Side-chain replacements in a minibinder against a bacterial ribonuclease P protein

The target is the protein component of ribonuclease P from a Bacillota bacterium: MKVGRLTKNREFRQVYKQGQAYVGRYVVLYVLPRQSSKVTRTGFTVGKKVGGAVQRNRVRRRLKEAYGLLKPRIRAGYDLVFVARPRALTVRFQVLREEVRFLCTRAKLLIIKEGPISG

The starting binder is a helical protein of 94 residues: NDVEEIEELLKGEKGLGRLLQAMLQFVLDEYEKGEINEKEKESLLKLLKDIVIAWKNMSPKEFEKFLKEQEKKADSENKLMEVITTLHIFQQIQ

Predicted starting complex, target first:
């Protein structure tokens, strides 16, 4: 069961048209608030200019994994789309993960936990 | 200056305009981090300004052709090409 995934082209297009964009070196994050939603949904887009089908699927899986590490700390009520830039094909995973976290921080998506990190 | 002109041209815009605003912020961030020098920043800002003007004044088909022409002019390994290629991806997913 795949709860919290964007699956329809219409859903992605709405996020691109109405969402706020955050640009990193390897990834662009779109954020669209969904009023009254109790879940955050995500989509992962890798355009054809990034590479062939096998390469694009690998990039998509690595983006999903990088986001998955943050998912427990992501606020509810958003539609998010991560779009790979061409350099995402060759980036090391830890660097990609750090950028995903950076973009989510810039977009104020992280729930601040009580403790030394939350300040 | 080019930053102020780009910001004014994009004031209140949505869709691709928000991506272009975020690209502007990305260029400024890269310069502050020392990842690009002043000449690279100025070139990227000029490219972004030309793209914003084209986007606002051209039909979607004309704008796509404009981006392809910019891609032909850019060195494949420079930061200009990265901006152009990113915009092509986003046009295709719209």
């Amino acid at each position: 069961m795949k709860v919290g995934r964007l699956t329809k082209n219409r859903e992605f297009r709405q996020v691109y048209k109405q969402g706020q964009a955050y640009v990193g070196r390897y990834v662009v994050l779109y954020v669209l608030p969904r009023q009254s939603s109790k879940v955050t949904r995500t989509g992962f887009t890798v355009g054809k200019k990034v590479g062939g089908a096998v390469q694009r699927n690998r990039v998509r899986r690595r983006l999903k994994e990088a986001y998955g590490l943050l998912k427990p700390r992501i606020r509810a009520g958003y539609d998010l789309v991560f779009v790979a830039r061409p350099r995402a094909l060759t980036v090391r995973f830890q660097v990609l993960r750090e950028e995903v976290r950076f973009l989510c921080t810039r977009a104020k998506l992280l729930i601040i936990k009580e403790g030394p990190i939350s300040g | 200056n080019d930053v102020e002109e780009i910001e004014e041209l994009l004031k209140g815009e949505k869709g691709l305009g928000r991506l272009l605003q975020a690209m502007l912020q990305f260029v400024l961030d890269e310069y502050e981090k020392g990842e690009i020098n002043e000449k690279e920043k100025e070139s990227l800002l000029k490219l972004l300004k030309d793209i914003v003007i084209a986007w606002k004044n051209m039909s979607p088909k004309e704008f796509e052709k404009f981006l392809k022409e910019q891609e032909k002019k850019a060195d494949s390994e420079n930061k200009l090409m990265e901006v152009i290629t990113t915009l092509h991806i986003f046009q295709q997913i719209q």

The site combines a strand surface, including the target's Ala21, Val23, Val28, Tyr30 and Val83, with the basic residues Arg25, Lys49, Arg85, Arg87 and Arg106. The binder meets it mainly through its second and fifth helices. Every structure and effect described here comes from prediction, and binding has not been measured. Each mutant is compared with the template, the best design up to that point.

The first mutant has asparagine in place of Gln25, tyrosine in place of Phe26 and tryptophan in place of Ile89. Gln25 grazes the target's Arg106, Phe26 covers its Val23, Gly24 and Arg25, and Ile89 meets its Lys49 and Pro86. The combination is predicted to weaken binding. Tyrosine keeps the phenylalanine's partners, but tryptophan loses Pro86 and the binder's Thr85 and Thr86 also give up contacts, perhaps because the larger ring unseats the fifth helix.

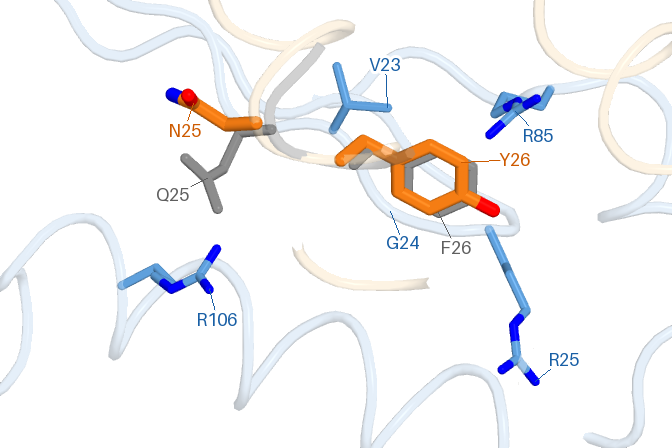
Tyrosine at 26 and asparagine at 25 near target Val23, Arg25 and Arg106, with old side chains gray, new ones orange and target residues blue. Each close-up shows one of several predicted models, with close polar atoms joined by dashes; the discussion ignores those that don't recur across predictions.

Next, leucine stands in place of Lys14, tyrosine in place of Gly15 and tryptophan in place of Val83. Gly15 shares a backbone hydrogen bond with the target's Lys17, while Lys14 and Val83 only brush the target's Lys17 and Arg85, respectively. This mutant is predicted to be very damaging. Tyrosine lies against Lys17 without the backbone bond, a possible cause, although the other replacements may contribute.

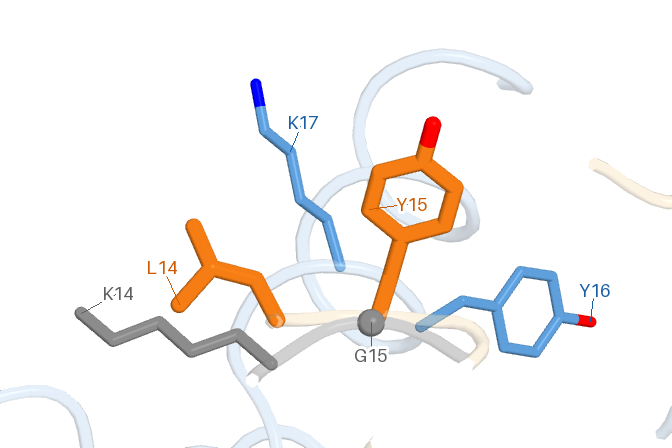
Tyrosine at 15 and leucine at 14 beside target Tyr16 and Lys17.

Arginine in place of the binder's Val83 alone alters that marginal contact with the target's Arg85. It is predicted to destabilize the complex greatly. No reliable pose emerges, so repulsion from the nearby target arginines is only a conjecture.

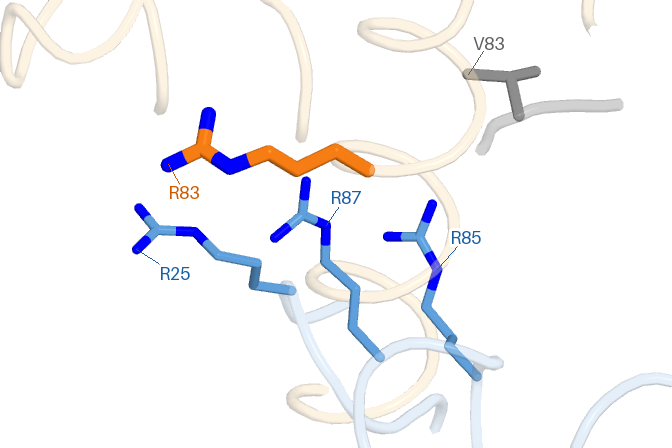
Arginine at 83, overlaid on the template's pose, with target Arg25, Arg85 and Arg87.

Another mutant has glutamine in place of Phe26, asparagine in place of Glu71 and tyrosine in place of Ile93. Besides the ring over the target's Val23, this alters a salt bridge to its Lys49 and contacts with its Tyr16 and Val83. Binding is predicted to weaken sharply. Glutamine retains Val23 and hydrogen-bonds to the target's Arg85, but the bridge disappears and tyrosine scarcely reaches Tyr16. One new bond apparently cannot repay these losses.

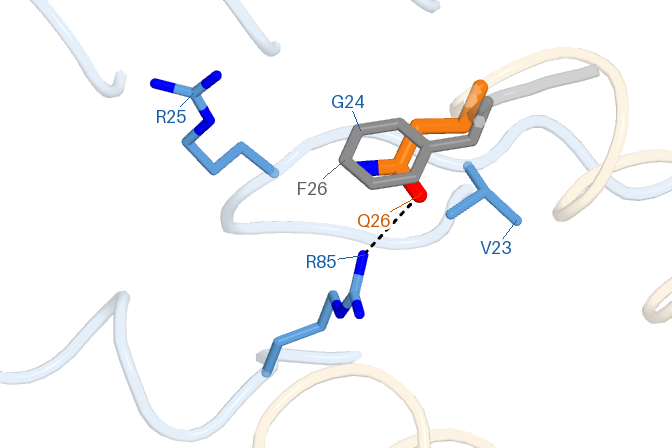
Glutamine at 26 with target Val23, Gly24, Arg25 and Arg85.

Methionine in place of Ala22 lengthens a side chain that rests on the target's Ala21 and Val23. The replacement is predicted to be very harmful. The binder cannot be placed with confidence, plausibly because the helix lies too close to the strand to admit a long side chain.

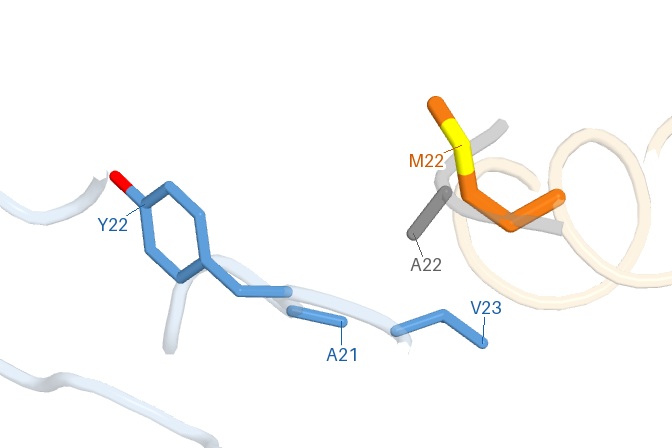
Methionine at 22 with target Ala21, Tyr22 and Val23.

Glutamate in place of Arg18 changes a residue that hydrogen-bonds to the backbone of the target's Gln18. It is predicted to destabilize the complex. The glutamate only skims target residues Gly19 to Ala21, and a carboxylate cannot donate a hydrogen bond, which may explain the cost.

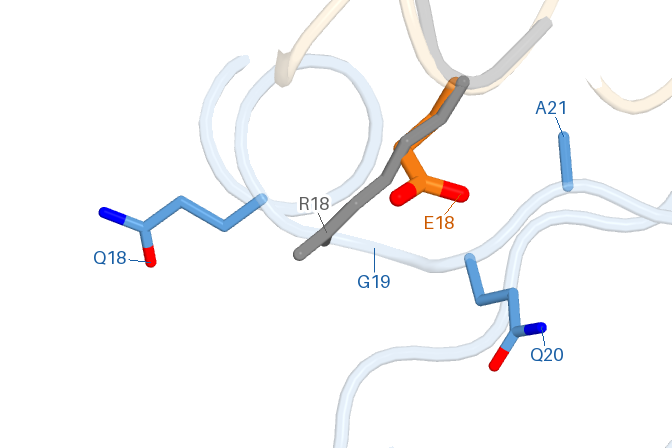
Glutamate at 18 beside target Gln18 to Ala21.

Glutamate in place of Gly15 puts an acid where the binder's backbone bonds to the target's Lys17. This is predicted to be damaging. The side chain touches Lys17 without a salt bridge, and the backbone bond vanishes, as it does with tyrosine. The loop may need the conformational freedom of glycine.

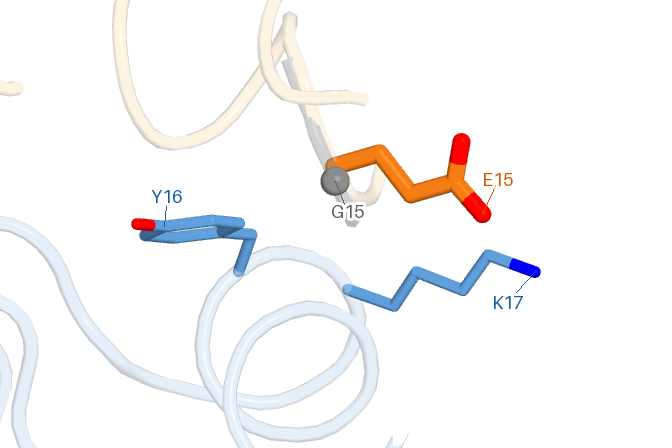
Glutamate at 15 beside target Tyr16 and Lys17.

Valine in place of Phe26, tryptophan in place of Glu71 and glutamine in place of Ile89 together alter the cover over the target's Val23, the bridge to its Lys49 and the packing against its Pro86. The prediction is for severe destabilization, with no dependable pose. Losing both nonpolar surface and a charge pair is a likely reason, though their shares cannot be separated.

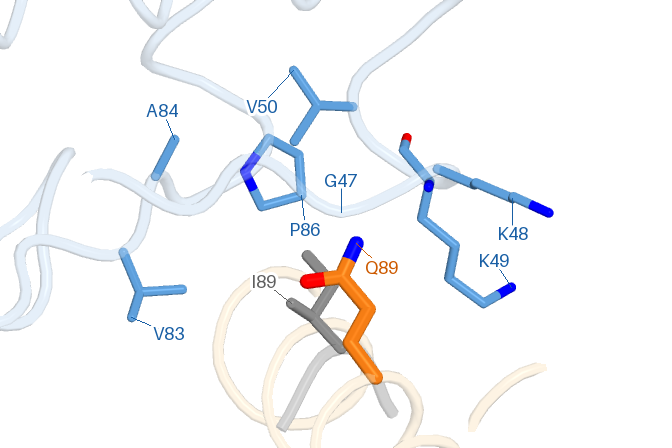
Glutamine at 89, overlaid on the template's pose, near target Lys49, Val83 and Pro86.

The following mutant has glutamate in place of His88, which leans against the target's Lys49. It is predicted to strengthen binding and becomes the template. Glutamate preserves the contact and adds a salt bridge, probably suiting the lysine better than a largely neutral histidine does. Elsewhere, the binder's Leu19 reaches the target's Val28, and its Arg18 bonds to the backbone of target Gly19.

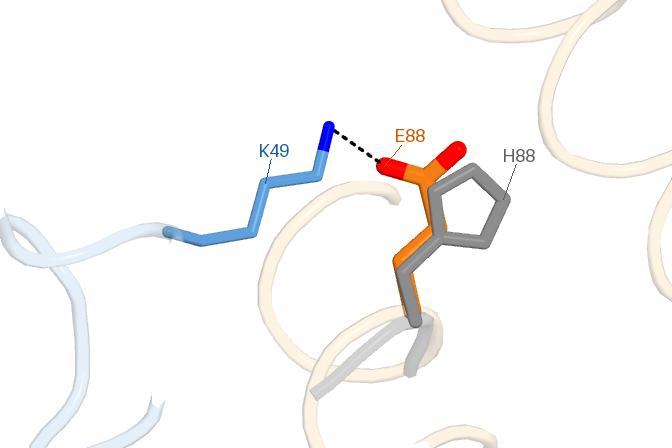
Glutamate at 88 with target Lys49.

On this template, glutamine is put in place of Glu7, glutamate in place of Met81 and methionine in place of Ile93. Only Ile93 has steady target partners, namely Tyr16, Thr45 and Val83. The set is predicted to be harmful. Methionine keeps those partners and the other two positions still have none. The binder's Leu19 loses the target's Val28, but the contacts offer no clear explanation.

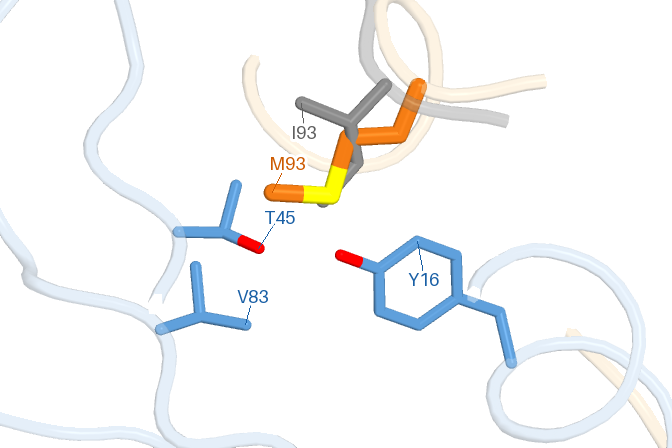
Methionine at 93 with target Tyr16, Thr45 and Val83.

Lysine in place of Leu19, tyrosine in place of Glu30 and glutamine in place of Lys33 affect, respectively, the contact with the target's Val28, a salt bridge to its Arg25 and a like charge near that arginine. Predicted binding weakens greatly, and the pose is uncertain. Any relief of repulsion may be outweighed by losing the bridge and charging a nonpolar contact.

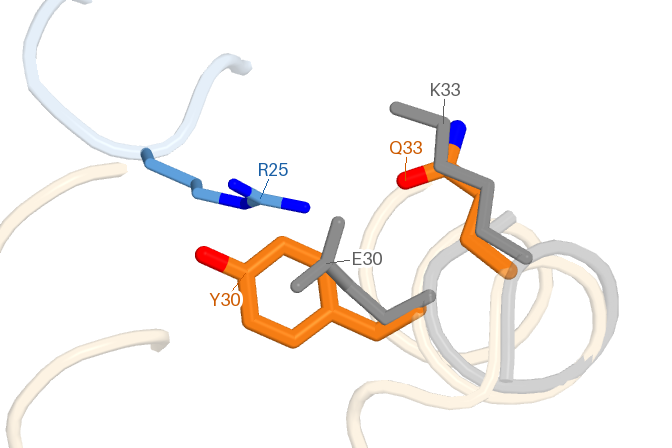
Glutamine at 33 and tyrosine at 30, overlaid on the template's pose, with target Arg25.

Glutamate in place of Met81 and methionine in place of Ile93 now accompany glutamate in place of Gln91. Again, only Ile93 starts with steady contacts, to the target's Tyr16, Thr45 and Val83. This mutant is predicted to stabilize the complex, and all three replacements enter the template.

The binder shifts. Glu81 forms a salt bridge with the target's Arg85, lies against its Pro86 and Arg87, and bonds to the Arg87 backbone. The binder's Glu77 and Asn78 also engage Arg87, and Met93 meets the target's Tyr16 and Lys17, while Leu19 and Met23 lose target contacts. Glu91 has no steady partner, yet the same replacements at 81 and 93 fare poorly when paired with glutamine at 7. The gain therefore belongs to the combination, whose extra negative charge may favor the new pose on this basic surface.

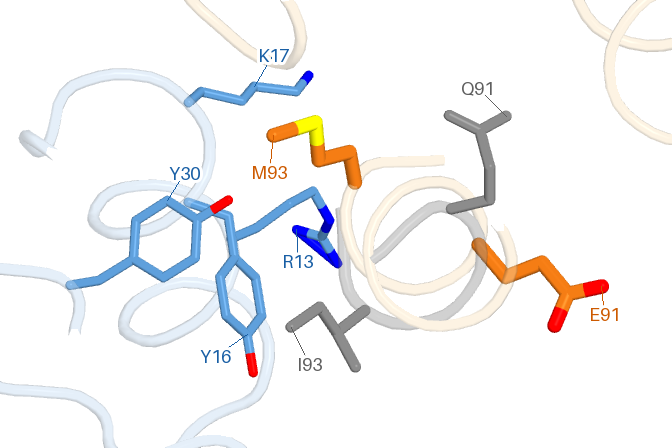
Methionine at 93 and glutamate at 91 near target Tyr16 and Lys17, with the old binder overlaid on the new pose.

The next mutant has valine in place of Ala22, tryptophan in place of Glu30 and glycine in place of Thr85. The old residues respectively touch the target's Ala21 and Val23, pair with its Arg25 and hydrogen-bond to its Arg85. The result is predicted to be highly damaging, and no trustworthy pose is found. Crowding at 22 would agree with the methionine result, but lost polar bonds or a helix loosened by glycine could also be responsible.

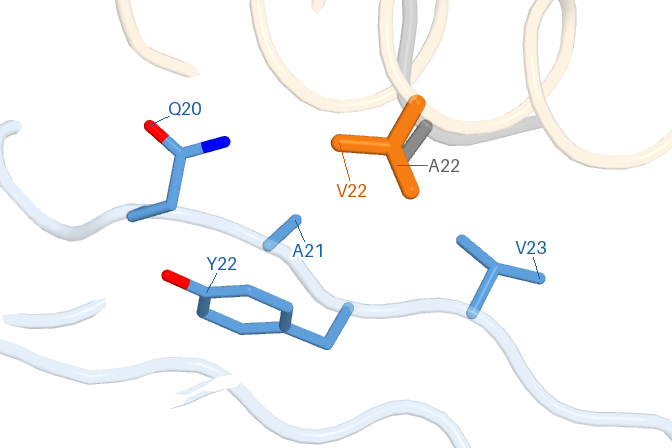
Valine at 22 beside target Gln20 to Val23.

Phenylalanine in place of Glu71 exchanges the acid that pairs with the target's Lys49 for a ring. This alone is predicted to weaken binding markedly. The ring finds no lasting partner, and the binder's Glu77 and Glu81 lose their salt bridges too, suggesting that Glu71 helps hold the wider arrangement.

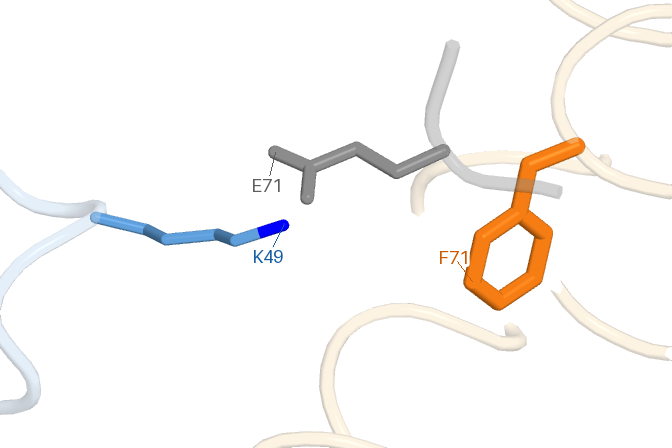
Phenylalanine at 71 with target Lys49.

Asparagine in place of Arg18 shortens the residue bonded to the backbone of the target's Gln18. It is predicted to be tolerated, with essentially no change, and the template keeps arginine. Asparagine bonds to the backbone of target Gly19 instead. Taken with the glutamate result, this suggests that donating a hydrogen bond matters more here than positive charge.

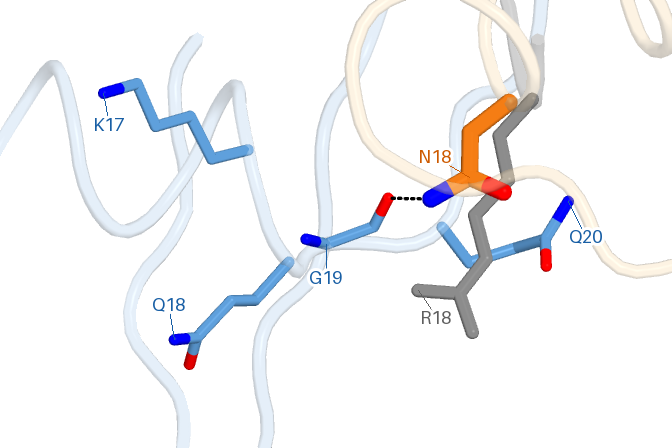
Asparagine at 18 beside target Lys17 to Gln20.

A further mutant has alanine in place of Ile84, phenylalanine in place of Glu88 and alanine in place of Glu91. Ile84 touches the target's Lys49 and Pro86, Glu88 touches its Gly47 and bonds to its Lys49 backbone, and Glu91 has no steady partner. A large destabilization is predicted. Phenylalanine reaches the target's Thr45, Gly47 and Val83, but positions 84 and 88 both leave Lys49, and Glu81 loses its salt bridge. The new packing seems a poor substitute.

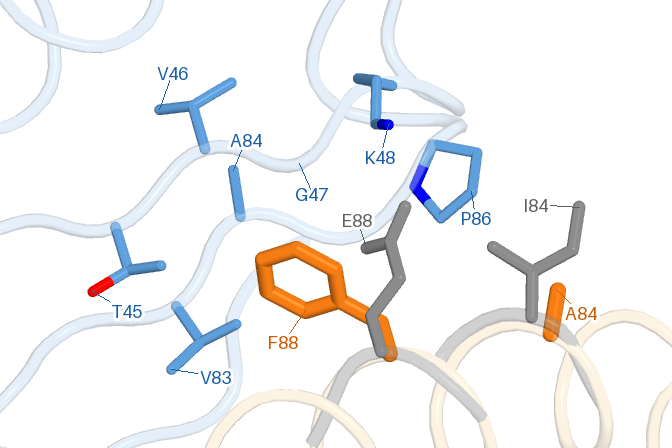
Phenylalanine at 88 and alanine at 84 near target Thr45, Gly47, Val83 and Pro86.

Glycine in place of Glu30 and glutamine in place of both Glu35 and Glu81 remove two acids paired with the target's Arg25 and one paired with its Arg85. This is predicted to be very harmful. The pose moves, Gln35 merely grazes Arg25, and the other two lose steady contact. Since glutamine is close to glutamate in size, charge is probably much of what is missing.

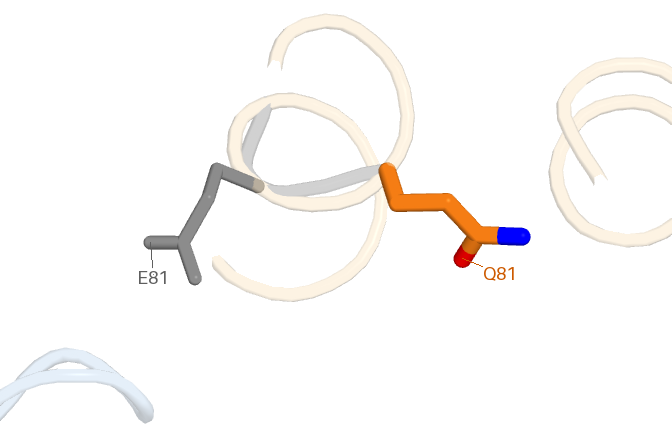
Glutamine at 81, with the old binder overlaid on the new pose and no target residue near enough to draw.

Alanine in place of Arg18 comes next with arginine in place of both Glu77 and Glu82. Arg18 bonds to the target's Gln18 backbone, Glu77 pairs with its Arg87, and Glu82 brushes its Arg85. Binding is predicted to be much weaker. In a shifted pose, Ala18 hardly touches the target and Arg77 has no steady partner. Arg82 gains a backbone bond to target Arg85 but sits near target Arg25 and Arg87, so repulsion probably contributes.

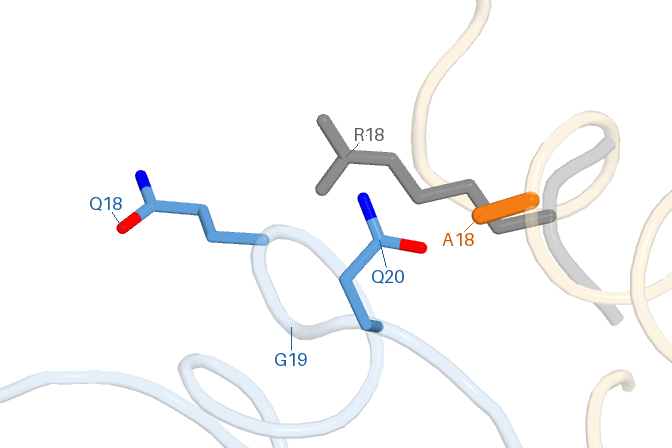
Alanine at 18 beside target Gln18, Gly19 and Gln20.

Isoleucine in place of Glu81, alanine in place of Glu88 and glutamine in place of Met93 alter contacts with the target's Arg85 to Arg87, its Gly47 and Lys49, and its Tyr16 and Lys17, respectively. The mutant is predicted to destabilize the complex strongly. The binder moves, positions 81 and 88 disengage, and glutamine keeps only Tyr16. A new bridge from Glu82 to the target's Arg87 apparently cannot make up for the missing acids.

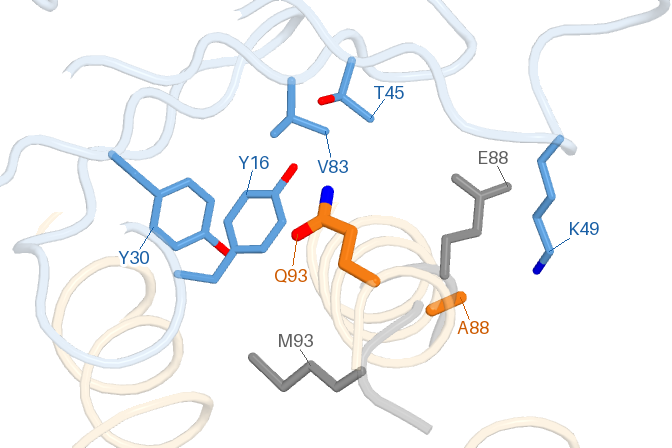
Glutamine at 93 and alanine at 88 near target Tyr16, Lys49 and Val83, with the old binder overlaid on the new pose.

The best design overall carries Glu81, Glu88, Glu91 and Met93. Its modelled interface is confident, and it is predicted to bind far more strongly than the starting design: NDVEEIEELLKGEKGLGRLLQAMLQFVLDEYEKGEINEKEKESLLKLLKDIVIAWKNMSPKEFEKFLKEQEKKADSENKLEEVITTLEIFEQMQ

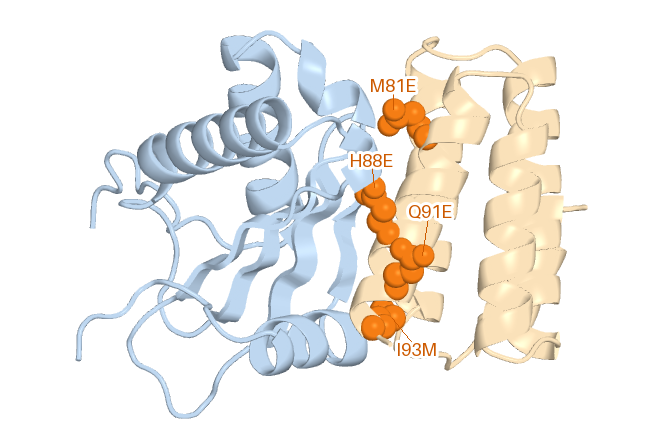
The final complex, with the target pale blue, the binder pale orange and side chains that differ from the start as orange spheres.

The predictions favor a binder that surrounds a nonpolar center with acids. Glu71 and Glu88 serve the target's Lys49, Glu77 and Glu81 its Arg87 and Arg85, Glu30 and Glu35 its Arg25, and Asp29 its Arg106. Only the acids at 71 and 88 are supported by single replacements. In the center, Phe26 covers the target's Val23, Ile84 meets its Pro86, Ile89 lies on its Val28, Tyr30 and Val83, and Met93 reaches its Tyr16. Close to the target's backbone, the predictions prefer glycine at 15, a hydrogen-bond donor at 18 and a small side chain at 22. They disfavor bulk at 15 and 22, stripping away the paired acids, and adding arginine where the fifth helix faces the target's own arginines.